# Mutations in a minibinder against a bacterial HAD family phosphatase

Target, a bacterial HAD family phosphatase: MTDGQIGVIFDCDGTLLDSMGVWRELESELAQRAGVVLSREDTDLITTLTIPEVGELFHDRFGLGESAADVVRMIDEFMMTYYRERSSARPGALAFVQSLADRGVPMSVASSTPPTLLKAGLAHCGFAPYLAAVVSVEDVGRSKREPAVYDRAREALGTTRAQTWVFEDSVYAVHTAHAAGYPTVGMYDCDLGGTYEQLSLAADRAFRSFEELDADAFLGWTA

Starting binder: MEKREIVKSLLDELEDEIEYGNIGKAKMMAYRLYKFPKDDPELYERLKRAYFNLHELVKKLREKQ

The predicted pose of the binder on its target:
Amino acid sequence: MTDGQIGVIFDCDGTLLDSMGVWRELESELAQRAGVVLSREDTDLITTLTIPEVGELFHDRFGLGESAADVVRMIDEFMMTYYRERSSARPGALAFVQSLADRGVPMSVASSTPPTLLKAGLAHCGFAPYLAAVVSVEDVGRSKREPAVYDRAREALGTTRAQTWVFEDSVYAVHTAHAAGYPTVGMYDCDLGGTYEQLSLAADRAFRSFEELDADAFLGWTA
Amino acid sequence: MEKREIVKSLLDELEDEIEYGNIGKAKMMAYRLYKFPKDDPELYERLKRAYFNLHELVKKLREKQ
Repeated sequence: MTDGQIGVIFDCDGTLLDSMGVWRELESELAQRAGVVLSREDTDLITTLTIPEVGELFHDRFGLGESAADVVRMIDEFMMTYYRERSSARPGALAFVQSLADRGVPMSVASSTPPTLLKAGLAHCGFAPYLAAVVSVEDVGRSKREPAVYDRAREALGTTRAQTWVFEDSVYAVHTAHAAGYPTVGMYDCDLGGTYEQLSLAADRAFRSFEELDADAFLGWTA
Repeated sequence: MEKREIVKSLLDELEDEIEYGNIGKAKMMAYRLYKFPKDDPELYERLKRAYFNLHELVKKLREKQ
């Protein structure tokens, strides 16, 4: 039986948010604005280009915008609009967060997503009222190879590392959290193909969906 | 926050996401990185290598289709 308070830190993209479709949506938006239909060769090429190179491609080949830089500005605006207006929670994630909130569990976010996009997506998807803190690696200046972002996110929870479960979809990040003394839950993102096995080996628990989780069962776990 | 530490952090994660095949998250890190100056030769070489590796990853995944 765990003694004392339980806290939770969630990753965002790929964990709370179903947001990795943003790149496919960006390609569609630029193609629509340019009045073109992208071939498979075009989409393969675009995936390998830097953002300035995508700007050059759409401007020089397809005539989009007043300049390549104008296209880059369109991309930046698209990214904010996507997170603010079109992002969606992963199935069952909001219900699980609400269920934990109903039981007095303090929660926060530790993410690699740029802070402005991160906050916009969490607000749009309805998570913001339940979060004591929202921390980006950019706020701490250290990657998820180190536990600093988790420690910062934990400050608002009032829990020790051992009392604080970290939910992550990235195997390297699970390794970091686990090595630092955080109990871990791997939330498999099907975008990663065969990584479920790696995730389940790295994390204390692993699931394919928040729909598999029950808050009362969760509160009875031991690491 | 020093820009160099942010760039190093984003490069760390870009490299790790590529290693684990997560194109979407790799592109998010690369998206953030494009806004930073390329005036640090060591970090710029890491960035160039990361884009090459991302290109190779995408190529291999498309060949499986």

All structures and outcomes below are computed predictions, and none has been checked by experiment.

## Ser9Glu + Met28Gln

Binder Ser9 hydrogen-bonds to the target backbone from Gly141 to Ser143, while Met28, in the second helix, packs against target Trp23, Met79, Tyr83, Pro114 and Leu117. The mutant is predicted to bind far worse. Glu9 reaches only Ser143, and Gln28 trades the hydrophobic contacts for hydrogen bonds to target Ser19 and Tyr83, probably a poor exchange. The starting binder remains the parent sequence.

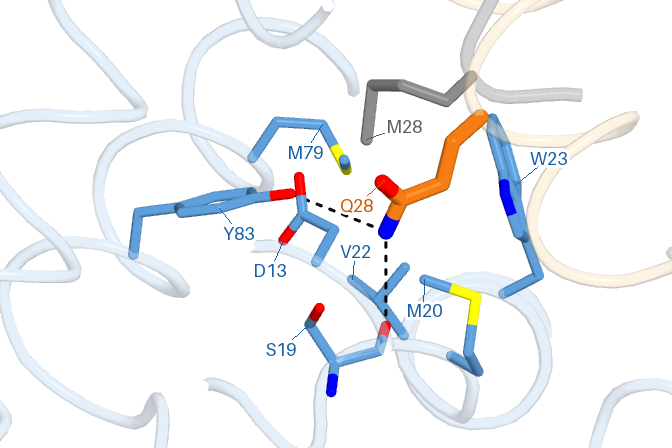
Met28Gln near target Trp23, Met79 and Tyr83, with the old side chain gray, the new one orange and target residues blue. These views use one predicted model apiece and draw its polar contacts as dashes; the discussion ignores those that don't recur across predictions.

## Asn22Arg + Lys27Arg + His55Arg

Binder loop residue Asn22 touches target Leu192, Lys27 lies against target Trp23 and Thr47, and His55 contacts target Thr48. This combination ranks better and becomes the parent sequence. Arg22 forms salt bridges with target Asp169, Asp189 and Asp191. Arg27 adds a salt bridge to target Glu27 and a hydrogen bond to Thr47, while Arg55 stays on Thr48. Pairing long, positive side chains with acidic patches plausibly explains the gain, although no mutation is tested alone.

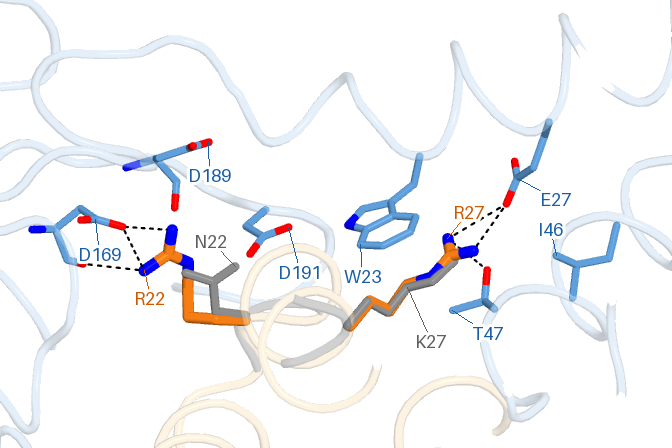
Asn22Arg and Lys27Arg with target Trp23, Glu27, Asp169, Asp189 and Asp191.

## Tyr34Arg + Tyr51Gln + Arg62His

Binder Tyr34 covers target Ile51, Pro52 and Val72 and hydrogen-bonds to Asp76. In the third helix, Tyr51 rests on target Thr48 and Thr50, and Arg62 pairs with target Asp44. The substitutions are computed to be unfavorable. Arg34 makes a salt bridge with Asp76 but leaves Pro52 and Val72, while Gln51 and His62 offer hydrogen bonds. These apparently do not replace the aromatic packing and the Asp44 salt bridge.

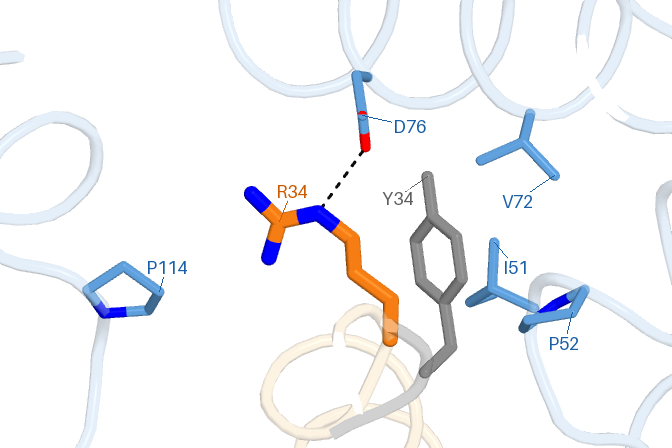
Tyr34Arg beside target Ile51, Pro52, Val72 and Asp76.

## Ile23Tyr + Arg62Asp

In the parent sequence, Ile23 packs on target Leu192 and shares a backbone hydrogen bond with Asp191, while Arg62 pairs with target Asp44. The mutant ranks worse. Tyr23 contacts target Thr47 instead, and its backbone bond moves to Leu192. Asp62 puts a negative charge beside Asp44, likely turning attraction into repulsion.

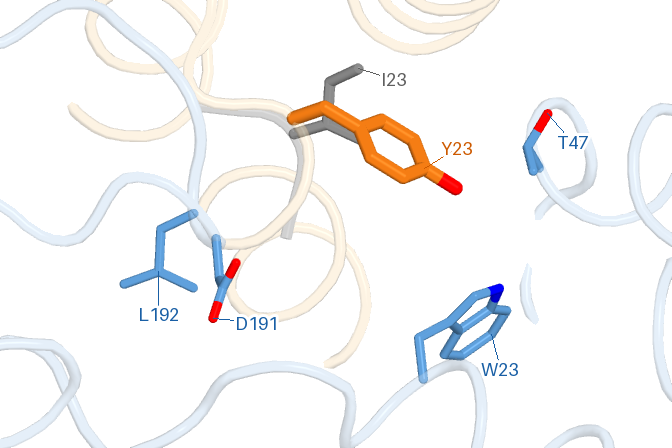
Ile23Tyr with target Trp23, Thr47, Asp191 and Leu192.

## Asp12Pro + Lys25Glu + Arg55Ala

Binder Asp12 engages target Ser143 and Arg145, Lys25 forms salt bridges with target Asp11 and Asp169, and Arg55 touches target Thr48. Together the mutations are predicted to diminish binding sharply. Ala55 still touches Thr48, but Pro12 loses the polar contacts and may distort the first helix. Glu25 sits near target Asp169 and Asp191, where its charge is probably repelled.

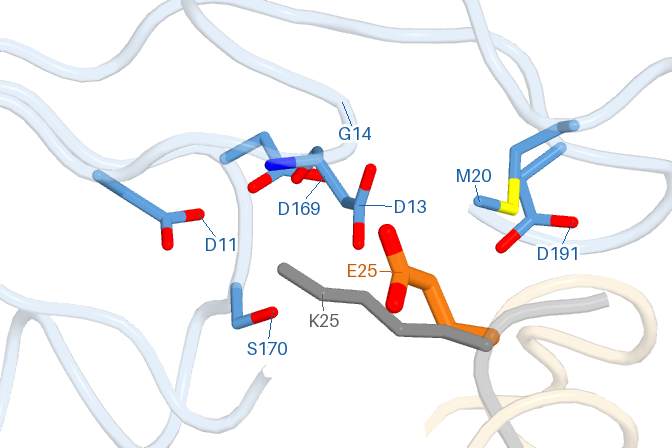
Lys25Glu among target Asp11, Asp13, Asp169 and Asp191.

## Glu13Arg + Met28Leu

Binder Glu13 hydrogen-bonds to target Ser112, Tyr172 and the Lys144 backbone. Met28 here lies against target Asp13, Ser19, Met20 and Trp23. Binding is predicted to be much worse. Arg13 keeps the bonds to Ser112 and Tyr172 but brings positive charge close to Lys144, a likely penalty. The branched Leu28 touches only target Val22 and Trp23.

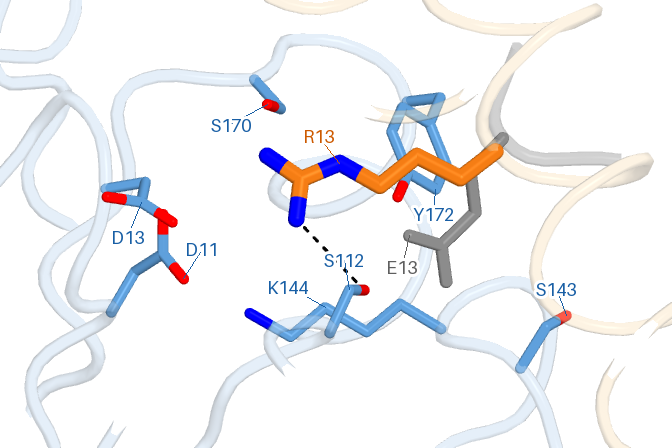
Glu13Arg near target Ser112, Lys144 and Tyr172.

## Tyr20Glu + Lys35His

At the end of the binder's first helix, Tyr20 packs on target Val171, Tyr172 and Gln198. Lys35 forms a salt bridge with target Asp76. The mutant is predicted to bind better and is adopted as the parent sequence. Glu20 hydrogen-bonds to the backbone of Val171 and Tyr172, and His35 holds Asp76 through a hydrogen bond. Those backbone groups begin a target helix, a setting that suits a carboxylate, so Glu20 may help, though its effect cannot be separated from that of His35.

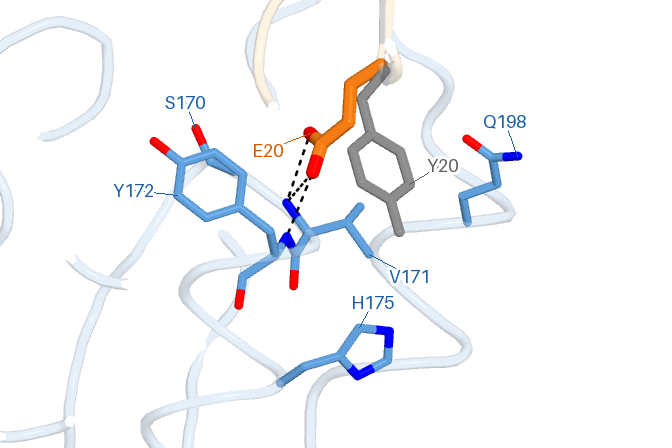
Tyr20Glu with target Ser170, Val171 and Tyr172.

## Tyr31Arg + Arg55Leu + Leu61Val

Binder Tyr31 packs against target Trp23, Ile51 and Met79 and hydrogen-bonds to Asp76. Arg55 meets target Thr48, and Leu61 only grazes target Leu192 and Gly193. The result ranks below the parent sequence. Leu55 extends its packing to target Asp44 and Thr47, and Val61 stays marginal. Arg31 bonds to the target Ile46 backbone but loses Met79 and Asp76, suggesting that this largely hydrophobic site prefers tyrosine.

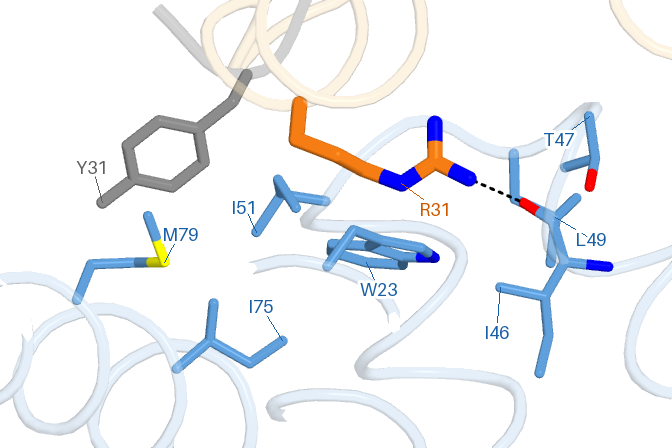
Tyr31Arg near target Trp23, Ile46, Ile51 and Met79.

## Met29Leu + Arg46Glu + Gln65Asp

Binder Met29 packs on target Ser112, Arg46 lies near the like-charged target Arg145, and the terminal Gln65 hydrogen-bonds to target Arg40. The set is computed to be strongly unfavorable. Asp65 gains a salt bridge with Arg40, Glu46 finds no stable partner, and Leu29 almost loses Ser112. Binder Asp12 also releases target Ser143, but these contacts do not readily explain so large a drop.

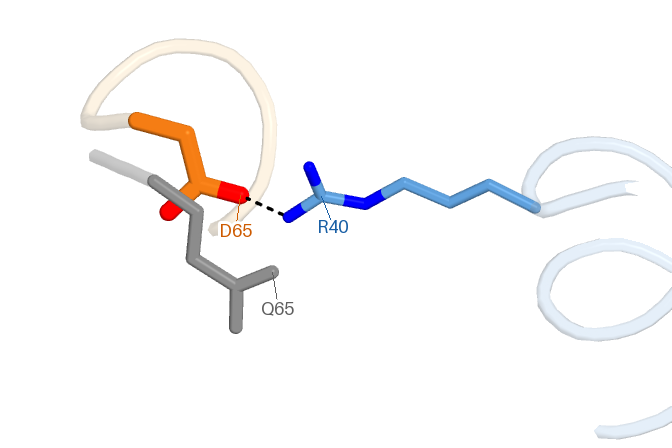
Gln65Asp beside target Arg40.

## Glu17Gln + Glu20Lys + Arg32Tyr

Binder Glu17 hydrogen-bonds to target Ser170 and Tyr172, Glu20 to the target backbone at Val171 and Tyr172, and Arg32 pairs with target Glu138. These mutations are predicted to diminish binding. Gln17 loses Tyr172, Lys20 loses the backbone bonds, and Tyr32 exchanges the salt bridge for hydrogen bonds to target Asp13 and Tyr83. The original charges probably suit these sites better.

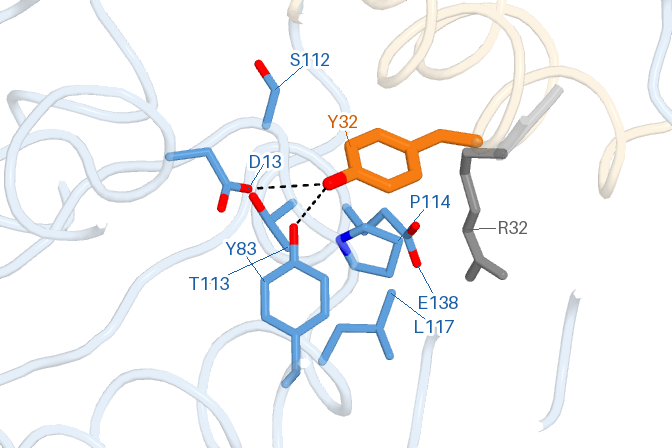
Arg32Tyr with target Asp13, Tyr83, Pro114 and Glu138.

## Ile6Arg + Arg22Lys + Arg27Val

Binder Ile6 touches target Glu138, Arg22 engages target Asp169, Asp189 and Asp191, and Arg27 bonds to target Glu27 and Thr47. This mutant ranks far worse. The binder shifts on the target, and Arg6 makes little contact with Glu138. Lys22 still forms salt bridges, whereas Val27 loses Glu27 and Thr47, which may contribute to the shift.

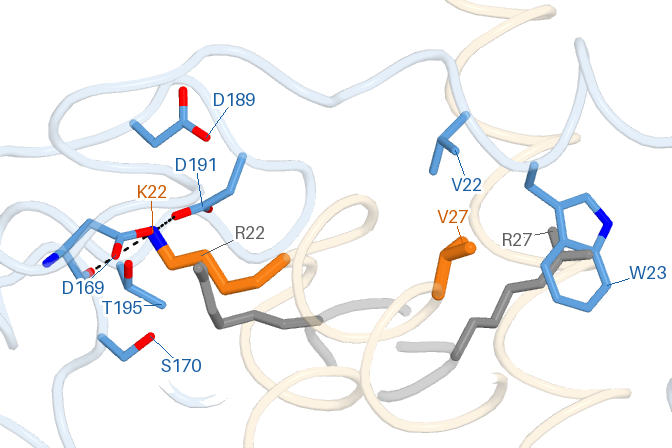
Arg22Lys and Arg27Val near target Val22, Trp23, Asp169 and Asp191.

## Arg22His + Arg27Val

Binder Arg22 and Arg27 form salt bridges with target Asp169 and Glu27, respectively. Replacing both is predicted to weaken binding greatly. His22 merely rests against target Ser170 and Asp191, and Val27 against target Trp23. With neither salt bridge left, the outcome supports the value of positive charge at one or both positions.

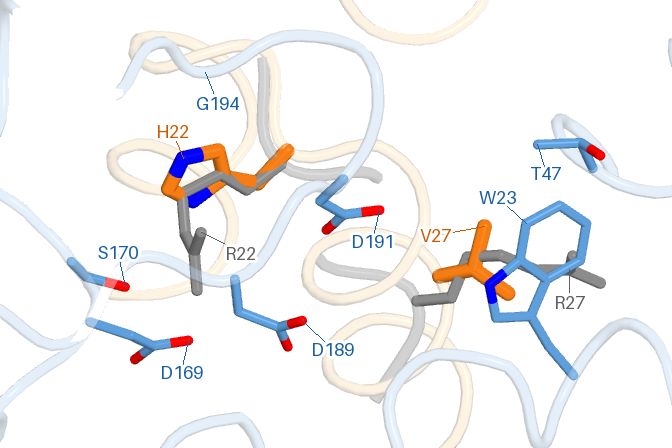
Arg22His and Arg27Val with target Trp23, Thr47, Asp169 and Asp191.

## Arg27Gln + Arg32Lys + Leu61Ile

Binder Arg27 pairs with target Glu27, Arg32 pairs with target Glu138, and Leu61 sits at the edge of target Leu192 and Gly193. The changes are computed to be unfavorable. Gln27 keeps the packing on target Trp23 and Thr47, Lys32 turns to target Ser112 and Thr113, and Ile61 changes little. Both salt bridges disappear, hinting that arginine's reach matters as well as its charge.

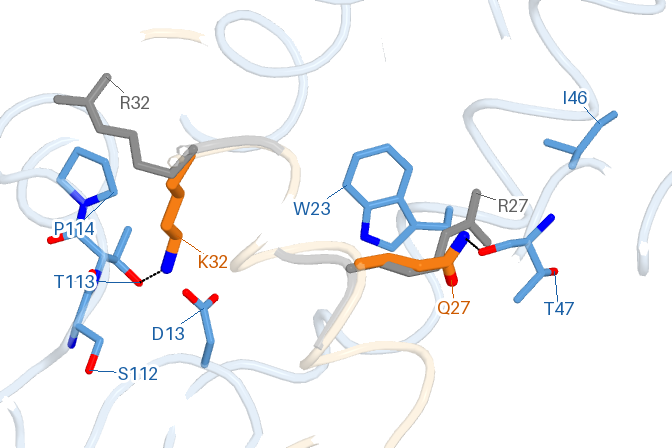
Arg27Gln and Arg32Lys near target Trp23, Thr47, Ser112 and Thr113.

## Glu13Arg + Glu15Lys + Arg22Val

Binder Glu13 bonds to target Ser112, Lys144 and Tyr172, Glu15 pairs with target Arg145, and Arg22 pairs with target Asp169. The mutant is predicted to bind far worse. No reliable binding position emerges, so new contacts cannot be assigned. Placing positive charges near Lys144 and Arg145 while removing one from the acidic patch is a plausible cause.

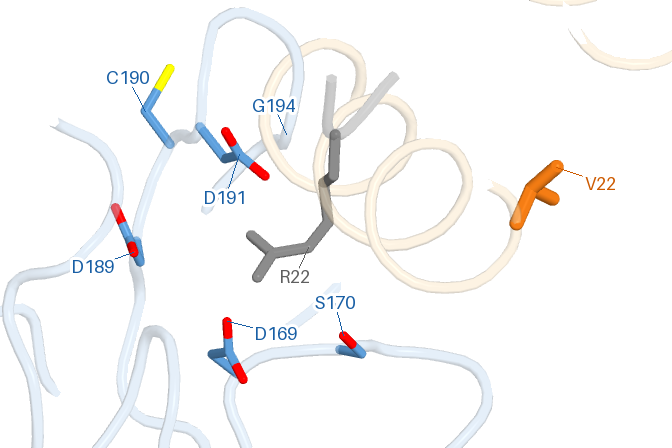
Arg22Val laid onto the parent sequence's pose, near target Asp169, Asp189 and Asp191.

## Ser9Arg + Glu13Asp

Binder Ser9 hydrogen-bonds along the target's Gly141 to Ser143 loop, and Glu13 links target Ser112, Lys144 and Tyr172. This pair is computed to be highly unfavorable. Arg9 lies on the loop without the hydrogen bonds, and the shorter Asp13 keeps its charge but loses the bond to Tyr172. As with Ser9Glu, a long side chain may fit poorly against this loop.

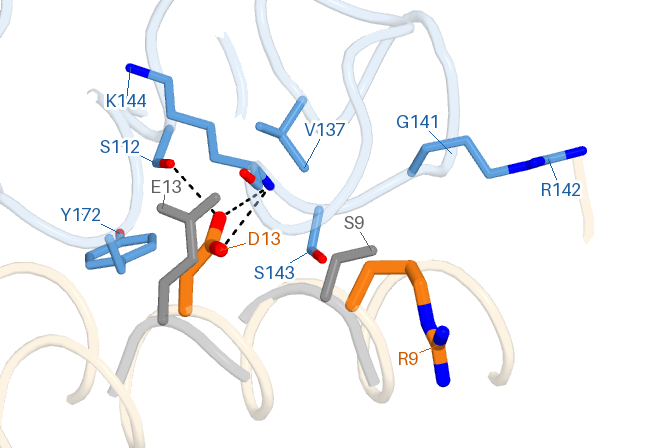
Ser9Arg and Glu13Asp with target Ser112, Gly141 to Lys144, and Tyr172.

## Lys25Pro + Arg27His + Arg55Lys

Binder Lys25 pairs with target Asp11 and Asp169, Arg27 with target Glu27, and Arg55 packs on target Thr48. The mutant ranks well below the parent sequence. Lys55 preserves its contact, but Pro25 and His27 lose their salt bridges, which likely accounts for much of the decline. Proline also lacks the backbone NH group, and the hydrogen bond to target Asp191 disappears.

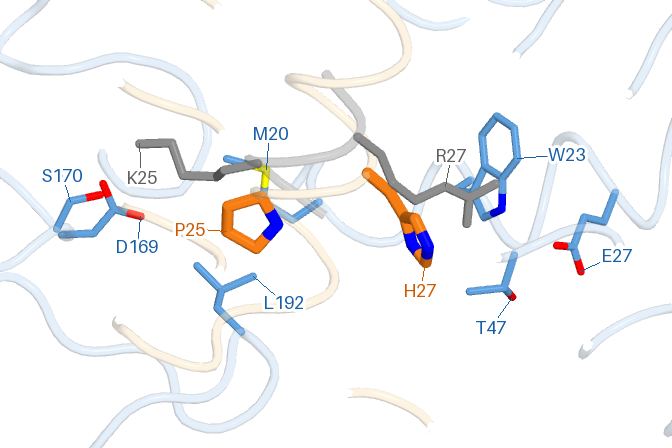
Lys25Pro and Arg27His near target Met20, Trp23, Glu27 and Asp169.

## Asp12Thr + Glu13Lys + Ile23Leu

Binder Asp12 holds target Ser143 and Arg145, Glu13 bonds to target Ser112, Lys144 and Tyr172, and Ile23 contacts target Asp191 and Leu192. Predicted binding is worse. Thr12 only packs on Ser143, Lys13 hydrogen-bonds only to Tyr172, and Leu23 moves to target Thr47. Binder Ser9 also loses its hydrogen bonds, suggesting that the first helix grips the basic target loop less firmly without these acids.

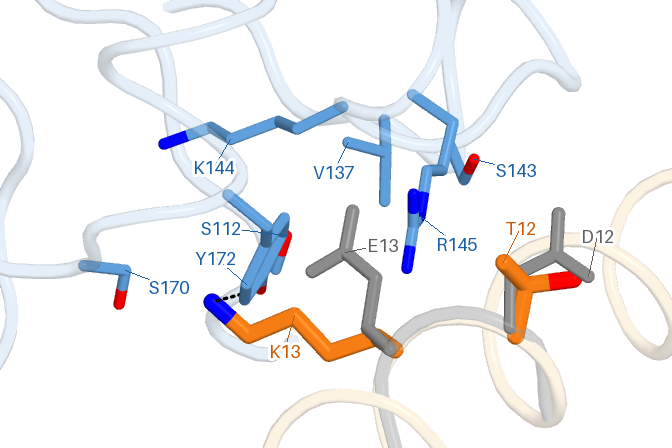
Asp12Thr and Glu13Lys with target Ser112, Ser143, Lys144, Arg145 and Tyr172.

## Final design and target preferences

The best design carries Tyr20Glu + Asn22Arg + Lys27Arg + Lys35His + His55Arg. It has a confidently modelled interface and is predicted to bind far better than the starting binder.

Final binder: MEKREIVKSLLDELEDEIEEGRIGKARMMAYRLYHFPKDDPELYERLKRAYFNLRELVKKLREKQ

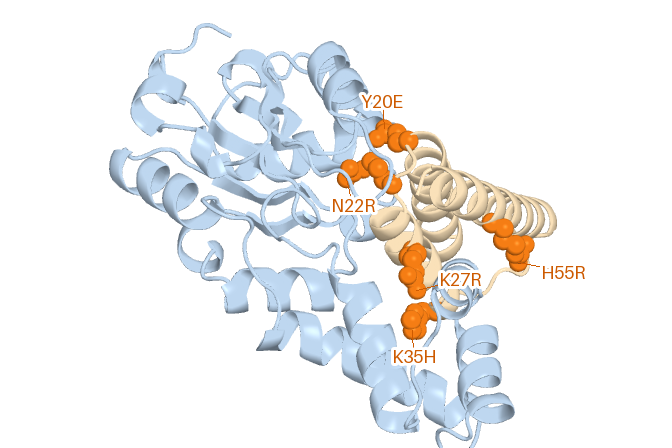
The final complex, with the target pale blue, the binder pale orange and side chains that differ from the start as orange spheres.

The mutations come in groups, so preferences at single positions are inferences. On the binder's first helix, the predictions favor a small polar Ser9 against the target's Gly141 to Ser143 loop, acids at 12, 15 and 16 facing target Arg145, and glutamates at 13, 17 and 20 around target Tyr172.

Further along the binder they favor positive charge: Arg22 and Lys25 for the acidic patch around target Asp169, Arg27 for target Glu27, Arg32 for target Glu138, and Arg62 for target Asp44. Binder Met28, Tyr31 and Tyr34 cover the hydrophobic surface that includes target Trp23, Ile51 and Met79, with His35 bonding to target Asp76. Position 55 contacts target Thr48 with every side chain tried.

The predictions disfavor reversing these charges, shortening the arginines, enlarging Ser9, placing proline at 12 or 25, and trading hydrophobic packing for polar contacts.